# Substitutions in an antibody Fv against phosphocarrier protein HPr

The target is phosphocarrier protein HPr: MSEANGQPLVRELPILNKKGLHARASAKFVQTVENFPDAEVKVTRNGETVHGSSIMGLMMLSAGIGSSITVETSGAQAAEAMAAIEALLADRFHEEE

The starting Fv, numbered sequentially along each chain, is: VH: QVKLVQSGAEVKKPGASVKVSCKASGYNFDIYEIAWVRQAPGQGLEWIGEILPFFELTNYAQKFQGRATMTADTSTSTVYMELSSLRSEDTAVYYCARIKVPYPRLNVWGQGTTVTVSS VL: DIQMTQSPSSLSASVGDRVTITCQASQDIYNYLNWYQQKPGKAPKLLIYYANKLQSGVPSRFSGSGSGTDYTFTISSLQPEDIATYYCQQSKKSLWTFGGGTKVEIK

Predicted structure:
């Protein structure tokens, strides 16, 4: 048995969509994370850390437009996961606003 | 294997309602939005709306607001679309399809359900 | 709503021909443009997404290009099994909209 042993990537990413990390945005975040089964994703805001695979956890961070979240990815797919998450947030979770 | 299986054909009279089901398998049903799209005979594709099953959050095209109702049953991994006050122009094949992100797209479609509204 | 104008509405071509279909959006859609194939009596099938990304399992003779409001779908060498109607669809703005479709036939 072996585990991926890579350095985690950490990025502070702004929330750019009007509704922030609400129900639909959180579901899209989790779906994006699930594309990378060999990556672990953690999200931190205001000292609270949640798993990137938890819709309820992400919503409880209460990250609105103009705030930011700190995303940490680790494991064999850490770089791919981070790139996908950055793209999702930069495009406002595919929301009009 | 991701799969969407829809209920069978329906024949209805004007003024009635129809409820089409879409049973999902092979993926995390709760977090993927399901879209509903219809196609009248000889016509193109027309968007009806979408639903996020985890919270039953819906969005309907204006044309269908007030007539279409989408629901989800997470225990059976099934979404439903009910269309009321049927008219002959509602005759169409109704499709469910899964929305995939990033790069939003309809990557898996149900087989379609033919609804015929005849007087 | 973003209107999608697709042309031509139909075409006939020979096996081996290059086929080109265009799609114009009423506003910039930032490459959020998908292409679907639909054979008679069947559900649509995703071929191309995000303007130029090939869906898994789709033959490489299918491609997409474009940006802004103008997008193009190409079949590099038409095959008999490519007889179908092709639809573009924008996924940038809520209430996704489809082009009117292009029916492709073999001469």
């Amino acid at each position: 048995m072996s585990e991926a042993n890579g350095q985690p990537l950490v990025r502070e990413l702004p929330i750019l969509n009007k509704k922030g990390l609400h129900a639909r945005a959180s579901a899209k975040f989790v779906q994006t994370v699930e594309n990378f089964p060999d990556a672990e994703v953690k999200v931190t805001r205001n000292g609270e850390t949640v798993h990137g695979s938890s819709i309820m956890g992400l919503m409880m961070l209460s990250a609105g437009i103009g705030s930011s979240i700190t995303v940490e990815t680790s494991g064999a797919q850490a770089a791919e996961a981070m790139a996908a998450i950055e793209a999702l947030l930069a495009d406002r979770f595919h929301e009009e606003e | 294997q991701v799969k969407l299986v829809q209920s069978g054909a329906e024949v209805k009279k004007p003024g009635a309602s129809v409820k089409v089901s879409c049973k999902a398998s092979g993926y995390n049903f709760d977090i993927y939005e399901i879209a509903w799209v219809r196609q009248a005979p000889g016509q193109g594709l027309e968007w009806i709306g979408e639903i996020l099953p985890f919270f039953e959050l819906t969005n309907y095209a204006q044309k269908f607001q007030g007539r279409a109702t989408m629901t989800a049953d997470t225990s059976t991994s099934t979404v439903y679309m009910e269309l009321s006050s049927l008219r002959s122009e509602d005759t169409a094949v109704y499709y469910c399809a899964r929305i995939k992100v990033p790069y939003p797209r309809l990557n898996v479609w149900g087989q379609g359900t033919t609804v015929t509204v005849s007087s | 709503d973003i209107q999608m104008t697709q042309s031509p509405s139909s075409l006939s071509a020979s096996v081996g021909d290059r086929v080109t279909i265009t799609c114009q959006a009423s506003q910039d859609i930032y490459n959020y443009l998908n292409w679907y194939q639909q054979k008679p009596g069947k559900a649509p099938k995703l071929l191309i997404y995000y303007a130029n990304k090939l869906q898994s399992g789709v033959p490489s003779r299918f491609s997409g290009s474009g940006s802004g409001t103008d997008y193009t779908f190409t079949i590099s060498s038409l095959q008999p099994e490519d007889i179908a109607t092709y639809y573009c669809q924008q996924s940038k703005k809520s209430l996704w909209t489809f082009g009117g479709g292009t029916k492709v036939e073999i001469k």

All structures here are computed, and all binding outcomes are predicted from them rather than measured.

Round 1. It seems that heavy-chain Tyr32His, placed in the starting design, is unfavorable to predicted binding. Histidine rests against HPr Gln31, as this CDR-H1 tyrosine does, but heavy-chain Val101 loses its backbone hydrogen bond to the same glutamine. That indirect loss may be the cost, and the starting design remains the parent.

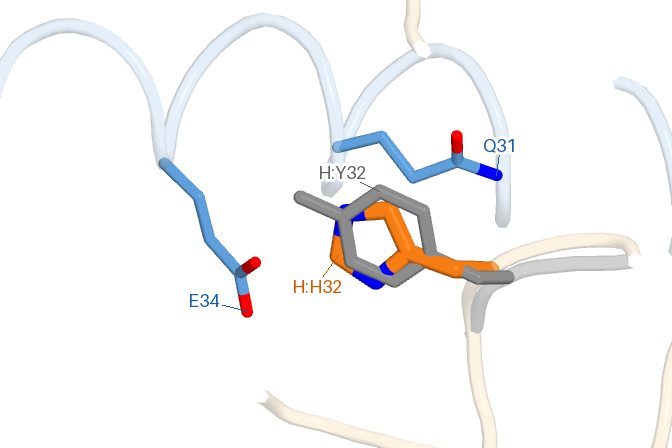
Heavy-chain Tyr32His is shown with HPr Gln31 and Glu34, with the old side chain gray, the new one orange and target residues blue. Each close-up shows one of several predicted models, with close polar atoms joined by dashes; the text goes by what most predictions agree on, which may be fewer bonds.

Round 2. For the heavy-chain Pro104Ile variant, the interface is predicted to bind about as well as the parent's. Proline and isoleucine both offer a nonpolar surface from CDR-H3 to HPr His94, which suggests that this contact does not need the proline ring. Proline stays.

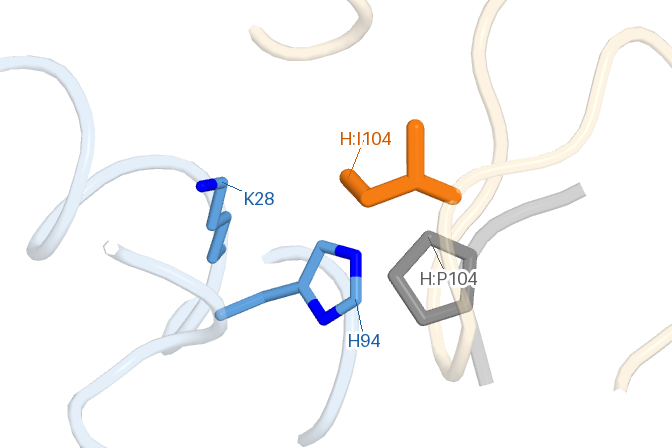
Heavy-chain Pro104Ile is shown with HPr Lys28 and His94.

Round 3. Looking at heavy-chain Asn59Arg, the predicted effect on binding is neutral. The CDR-H2 asparagine only grazes HPr Arg24, and arginine brings a like charge close to it. Any repulsion appears tolerable, perhaps because a long side chain can turn toward solvent. The parent is unchanged.

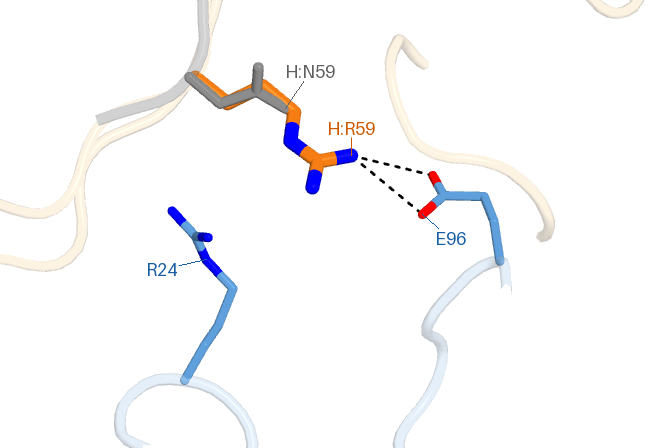
Heavy-chain Asn59Arg is shown with HPr Arg24 and Glu96.

Round 4. Heavy-chain Phe55Tyr seems inconsequential for predicted binding. The CDR-H2 phenylalanine covers a hydrophobic patch of HPr Ala23, Ile55, Met56 and Met59, whereas the more polar tyrosine keeps only Met59. Neighboring heavy-chain Phe54 gains contact with Met59, possibly compensating. Tyrosine is not adopted.

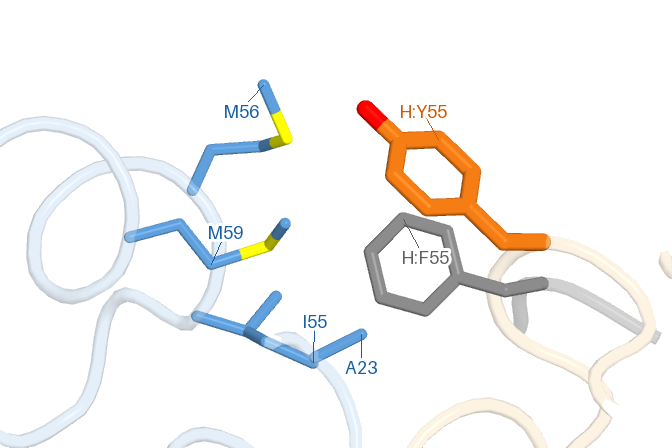
Heavy-chain Phe55Tyr is shown with HPr Ala23, Ile55, Met56 and Met59.

Round 5. The heavy-chain Tyr32Asn variant is predicted to bind much like the parent. The small amide maintains contact with HPr Gln31 and adds a hydrogen bond to it, while the backbone of heavy-chain Tyr103 gains one to HPr His94. New hydrogen bonds may simply replace bonds to water, and tyrosine is retained.

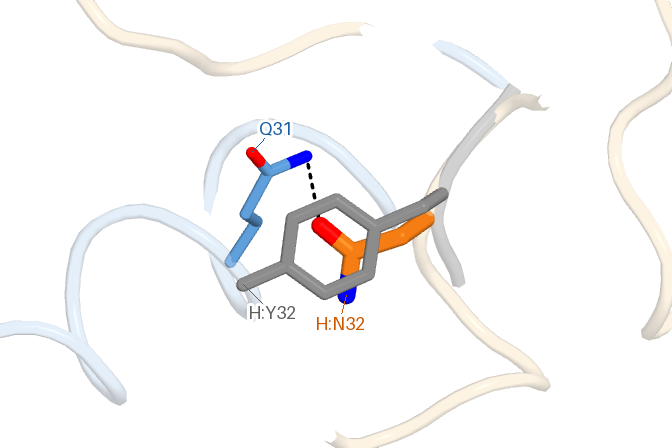
Heavy-chain Tyr32Asn is shown with HPr Gln31.

Round 6. For light-chain Tyr32His, the binding prediction is favorable. The CDR-L1 tyrosine hydrogen-bonds to HPr Asp91 and lies against both Asp91 and His94. Histidine preserves the Asp91 interactions and gives up His94. A compact hydrogen-bond donor may suit the carboxylate better, although the contacts alone do not establish why. This variant becomes the parent.

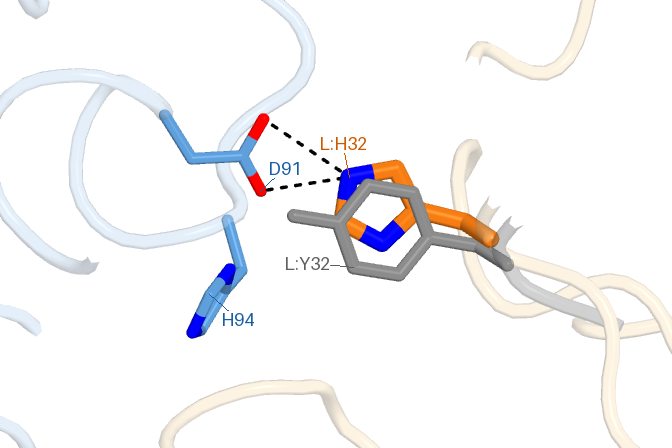
Light-chain Tyr32His is shown with HPr Asp91 and His94.

Round 7. It seems that light-chain Lys93Arg, placed in the new parent, makes little difference to predicted binding. The CDR-L3 lysine lies alongside HPr Glu96, and arginine adds a salt bridge to it. However, heavy-chain Ile31 loses contact with HPr Ile55, and the heavy-chain Thr58 backbone loses a hydrogen bond to HPr Arg24. These changes may cancel, and lysine stays.

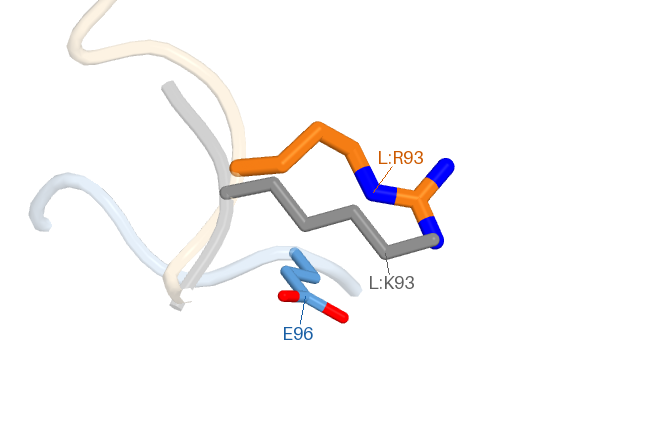
Light-chain Lys93Arg is shown with HPr Glu96.

Round 8. With light-chain Ser94Glu, the interface is expected to bind about the same. The serine's backbone hydrogen-bonds to HPr Glu96, while glutamate, which shares that residue's charge, finds no stable partner. The heavy-chain contacts lost in round 7 disappear again. This edge of the interface appears forgiving, and the parent stands.

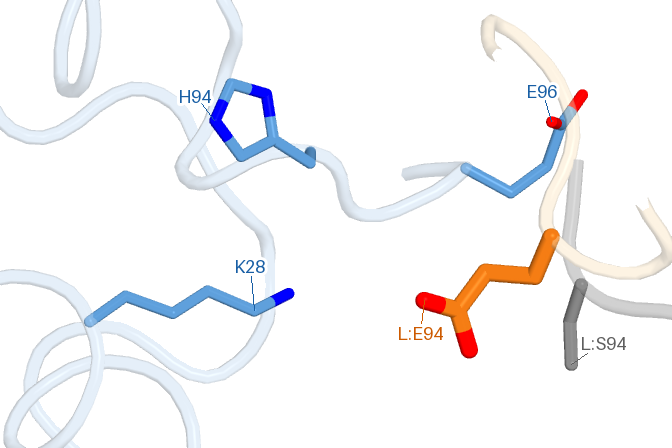
Light-chain Ser94Glu is shown with HPr Lys28, His94 and Glu96.

Round 9. Looking at heavy-chain Ile31Val, the prediction is strongly favorable to binding. Valine retains the isoleucine's contacts with HPr Val30, Gln31 and Ile55, including a backbone hydrogen bond to Gln31, and also reaches Ala27. Heavy-chain Asn28 gains packing against HPr Glu34, though heavy-chain Val101 loses a backbone hydrogen bond to HPr Asn35. Being one carbon smaller probably lets valine seat CDR-H1 more snugly against the target helix. The substitution is carried forward.

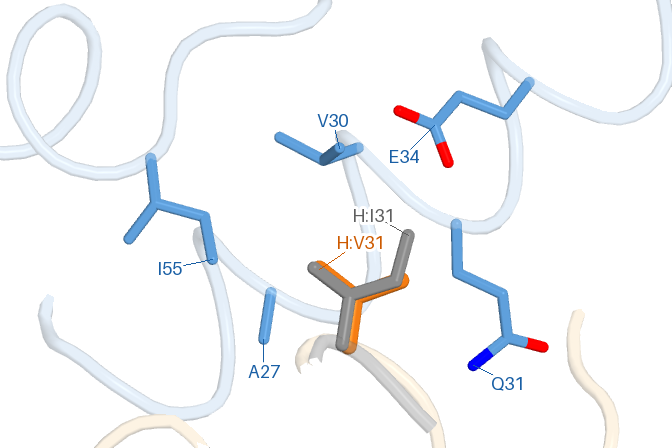
Heavy-chain Ile31Val is shown with HPr Ala27, Val30, Gln31, Glu34 and Ile55.

Round 10. Heavy-chain Tyr32Leu appears to leave predicted binding about level. In this parent, tyrosine touches HPr Gln31 and hydrogen-bonds to Asn35, and leucine does neither. Heavy-chain Tyr27 takes over both roles and also bonds to the Gln31 backbone. This may offset the loss, along with those of the heavy-chain Phe55 contact with HPr Met56 and the heavy-chain Leu57 backbone bond to HPr Arg24. Leucine is not kept.

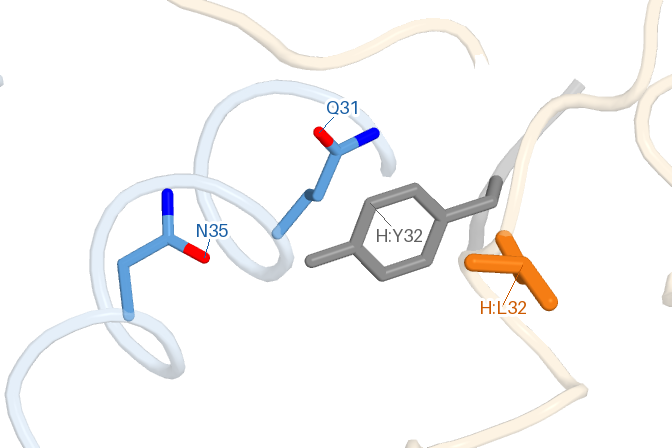
Heavy-chain Tyr32Leu is shown with HPr Gln31 and Asn35.

Round 11. For the heavy-chain Phe55Met variant, the interface is predicted to bind better. Methionine gives up the phenylalanine's hydrophobic patch and only brushes HPr Ala23. Heavy-chain Phe54 gains HPr Ala23 and Met59, and heavy-chain Val101 gains HPr Leu88, while heavy-chain Leu57 loses its backbone bond to HPr Arg24. A flexible side chain may let its neighbors settle more fully than either aromatic ring allows. This variant is the new parent.

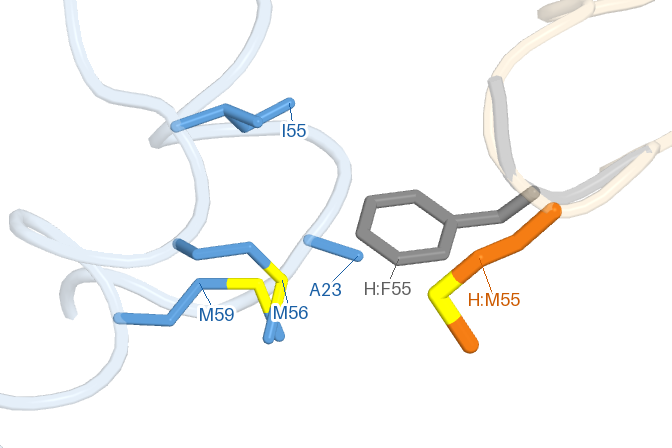
Heavy-chain Phe55Met is shown with HPr Ala23, Ile55, Met56 and Met59.

Round 12. For heavy-chain Leu52Gln, the binding prediction is neutral. The CDR-H2 leucine lies against HPr Arg24 and Ala27, and polar glutamine keeps only Arg24. Heavy-chain Val31 also loses HPr Ala27, heavy-chain Phe54 loses HPr Met59, and the backbone bond to Arg24 shifts from heavy-chain Thr58 to Leu57. The contacts do not explain why these losses cost so little. Leucine remains.

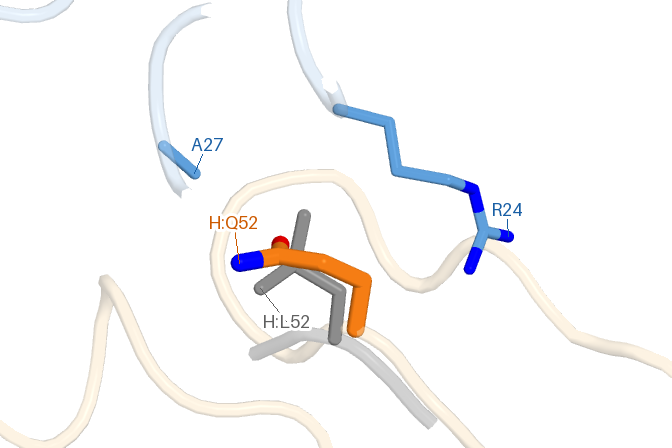
Heavy-chain Leu52Gln is shown with HPr Arg24 and Ala27.

Round 13. It seems that heavy-chain Tyr103Glu is highly unfavorable to predicted binding. Both side chains merely skim HPr Ala87 and His94, and heavy-chain Lys100 even gains a hydrogen bond to HPr Asn35, so the contacts do not account for the drop. Possibly the tyrosine supports the shape of CDR-H3, or a negative charge is unwelcome on a face bearing HPr Asp91. The parent is retained.

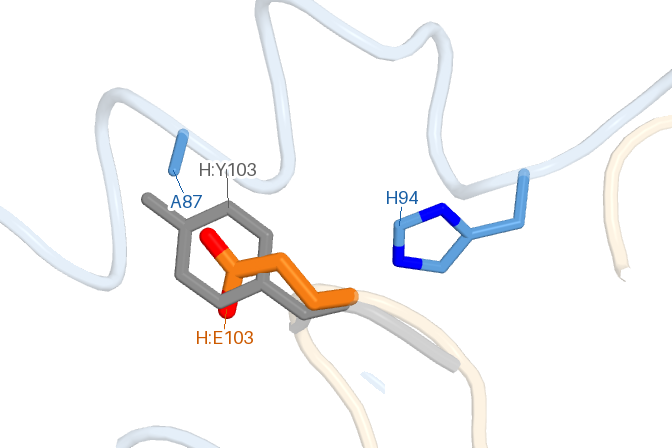
Heavy-chain Tyr103Glu is shown with HPr Ala87 and His94.

Round 14. The heavy-chain Tyr32Arg variant is predicted to bind worse. Arginine reproduces the tyrosine's contacts with HPr Gln31 and Asn35 and adds a hydrogen bond to the Gln31 backbone. The backbones of heavy-chain Leu57 and Val101 gain bonds to HPr Arg24 and Asn35, respectively, but Val101 loses HPr Leu88 and its backbone bond to Gln31. That bond is also lost with histidine, but not with the neutral-outcome asparagine or leucine, which suggests that it matters. Tyrosine stays.

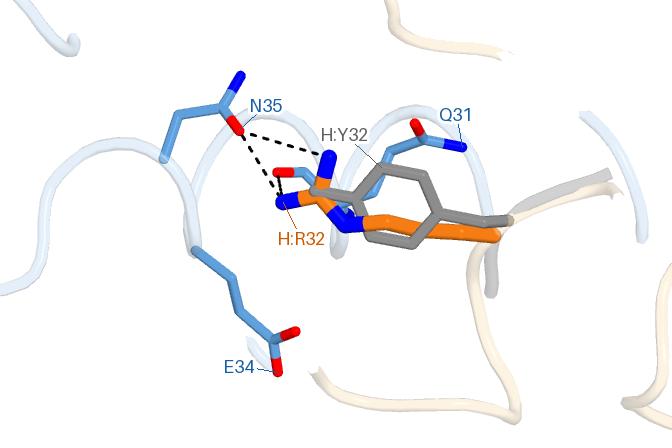
Heavy-chain Tyr32Arg is shown with HPr Gln31, Glu34 and Asn35.

Round 15. Looking at heavy-chain Pro102Leu, the predicted effect on binding is unfavorable. The CDR-H3 proline nestles among HPr Thr32, Ala84, Ala87 and Leu88, whereas leucine leaves this pocket and meets only Asn35. Heavy-chain Val31 loses HPr Ala27, and hydrogen bonds to HPr Asn35 and Arg24 change partners. The pocket probably favors a compact, rigid ring, and proline is kept.

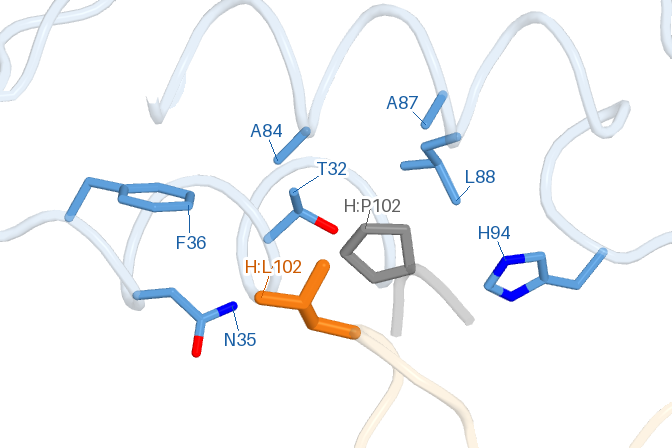
Heavy-chain Pro102Leu is shown with HPr Thr32, Asn35, Phe36, Ala84, Ala87, Leu88 and His94.

Round 16. Heavy-chain Phe54Tyr seems to have little effect on predicted binding. Tyrosine preserves the CDR-H2 ring's contacts with HPr Ala23 and Ile55 but loses Met59, while heavy-chain Leu57 regains its backbone bond to HPr Arg24. The added hydroxyl appears tolerated without benefit, and the parent is unchanged.

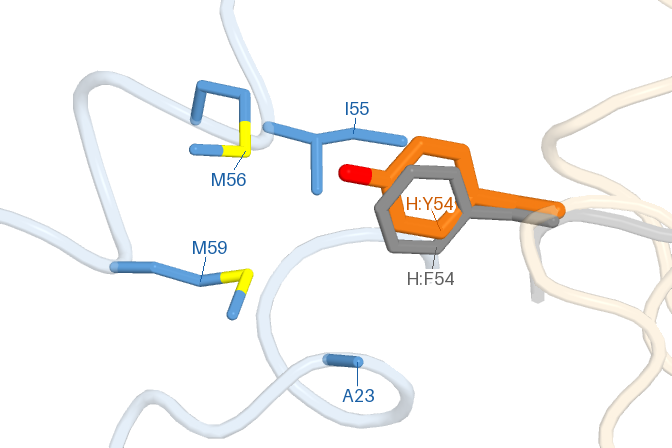
Heavy-chain Phe54Tyr is shown with HPr Ala23, Ile55, Met56 and Met59.

The best design is the round 11 variant, which combines light-chain Tyr32His with heavy-chain Ile31Val and Phe55Met. Its interface is confidently modelled, and it is predicted to bind far better than the starting design.

Its sequence is: VH: QVKLVQSGAEVKKPGASVKVSCKASGYNFDVYEIAWVRQAPGQGLEWIGEILPFMELTNYAQKFQGRATMTADTSTSTVYMELSSLRSEDTAVYYCARIKVPYPRLNVWGQGTTVTVSS VL: DIQMTQSPSSLSASVGDRVTITCQASQDIYNHLNWYQQKPGKAPKLLIYYANKLQSGVPSRFSGSGSGTDYTFTISSLQPEDIATYYCQQSKKSLWTFGGGTKVEIK

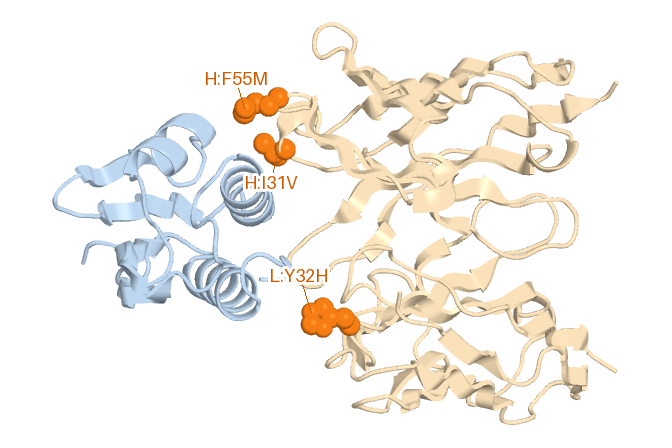
The final complex is shown with HPr pale blue, the Fv pale orange and the side chains that differ from the start as orange spheres.

Against HPr, the predictions favor compact nonpolar side chains fitted to the helices: valine at heavy-chain 31 against HPr Ala27, Val30 and Gln31, and proline at heavy-chain 102 against HPr Thr32, Ala84, Ala87 and Leu88. Heavy-chain Val101 lies across this same face and bonds to HPr Gln31 through its backbone. The patch around HPr Ala23, Ile55 and Met59 is best served by an aromatic ring at heavy-chain 54 with a flexible methionine at 55.

Among polar contacts, the predictions favor histidine at light-chain 32 facing HPr Asp91. The salt bridges from heavy-chain Glu33 to HPr Arg24 and from light-chain Lys92 to HPr Asp91 are present in both the first and final designs, though neither position is varied. Extra hydrogen bonds or a salt bridge to HPr Glu96 bring no predicted gain in the variants tried. The substitutions to avoid are all in the heavy chain: histidine or arginine at 32, leucine at 102 and, above all, glutamate in place of Tyr103.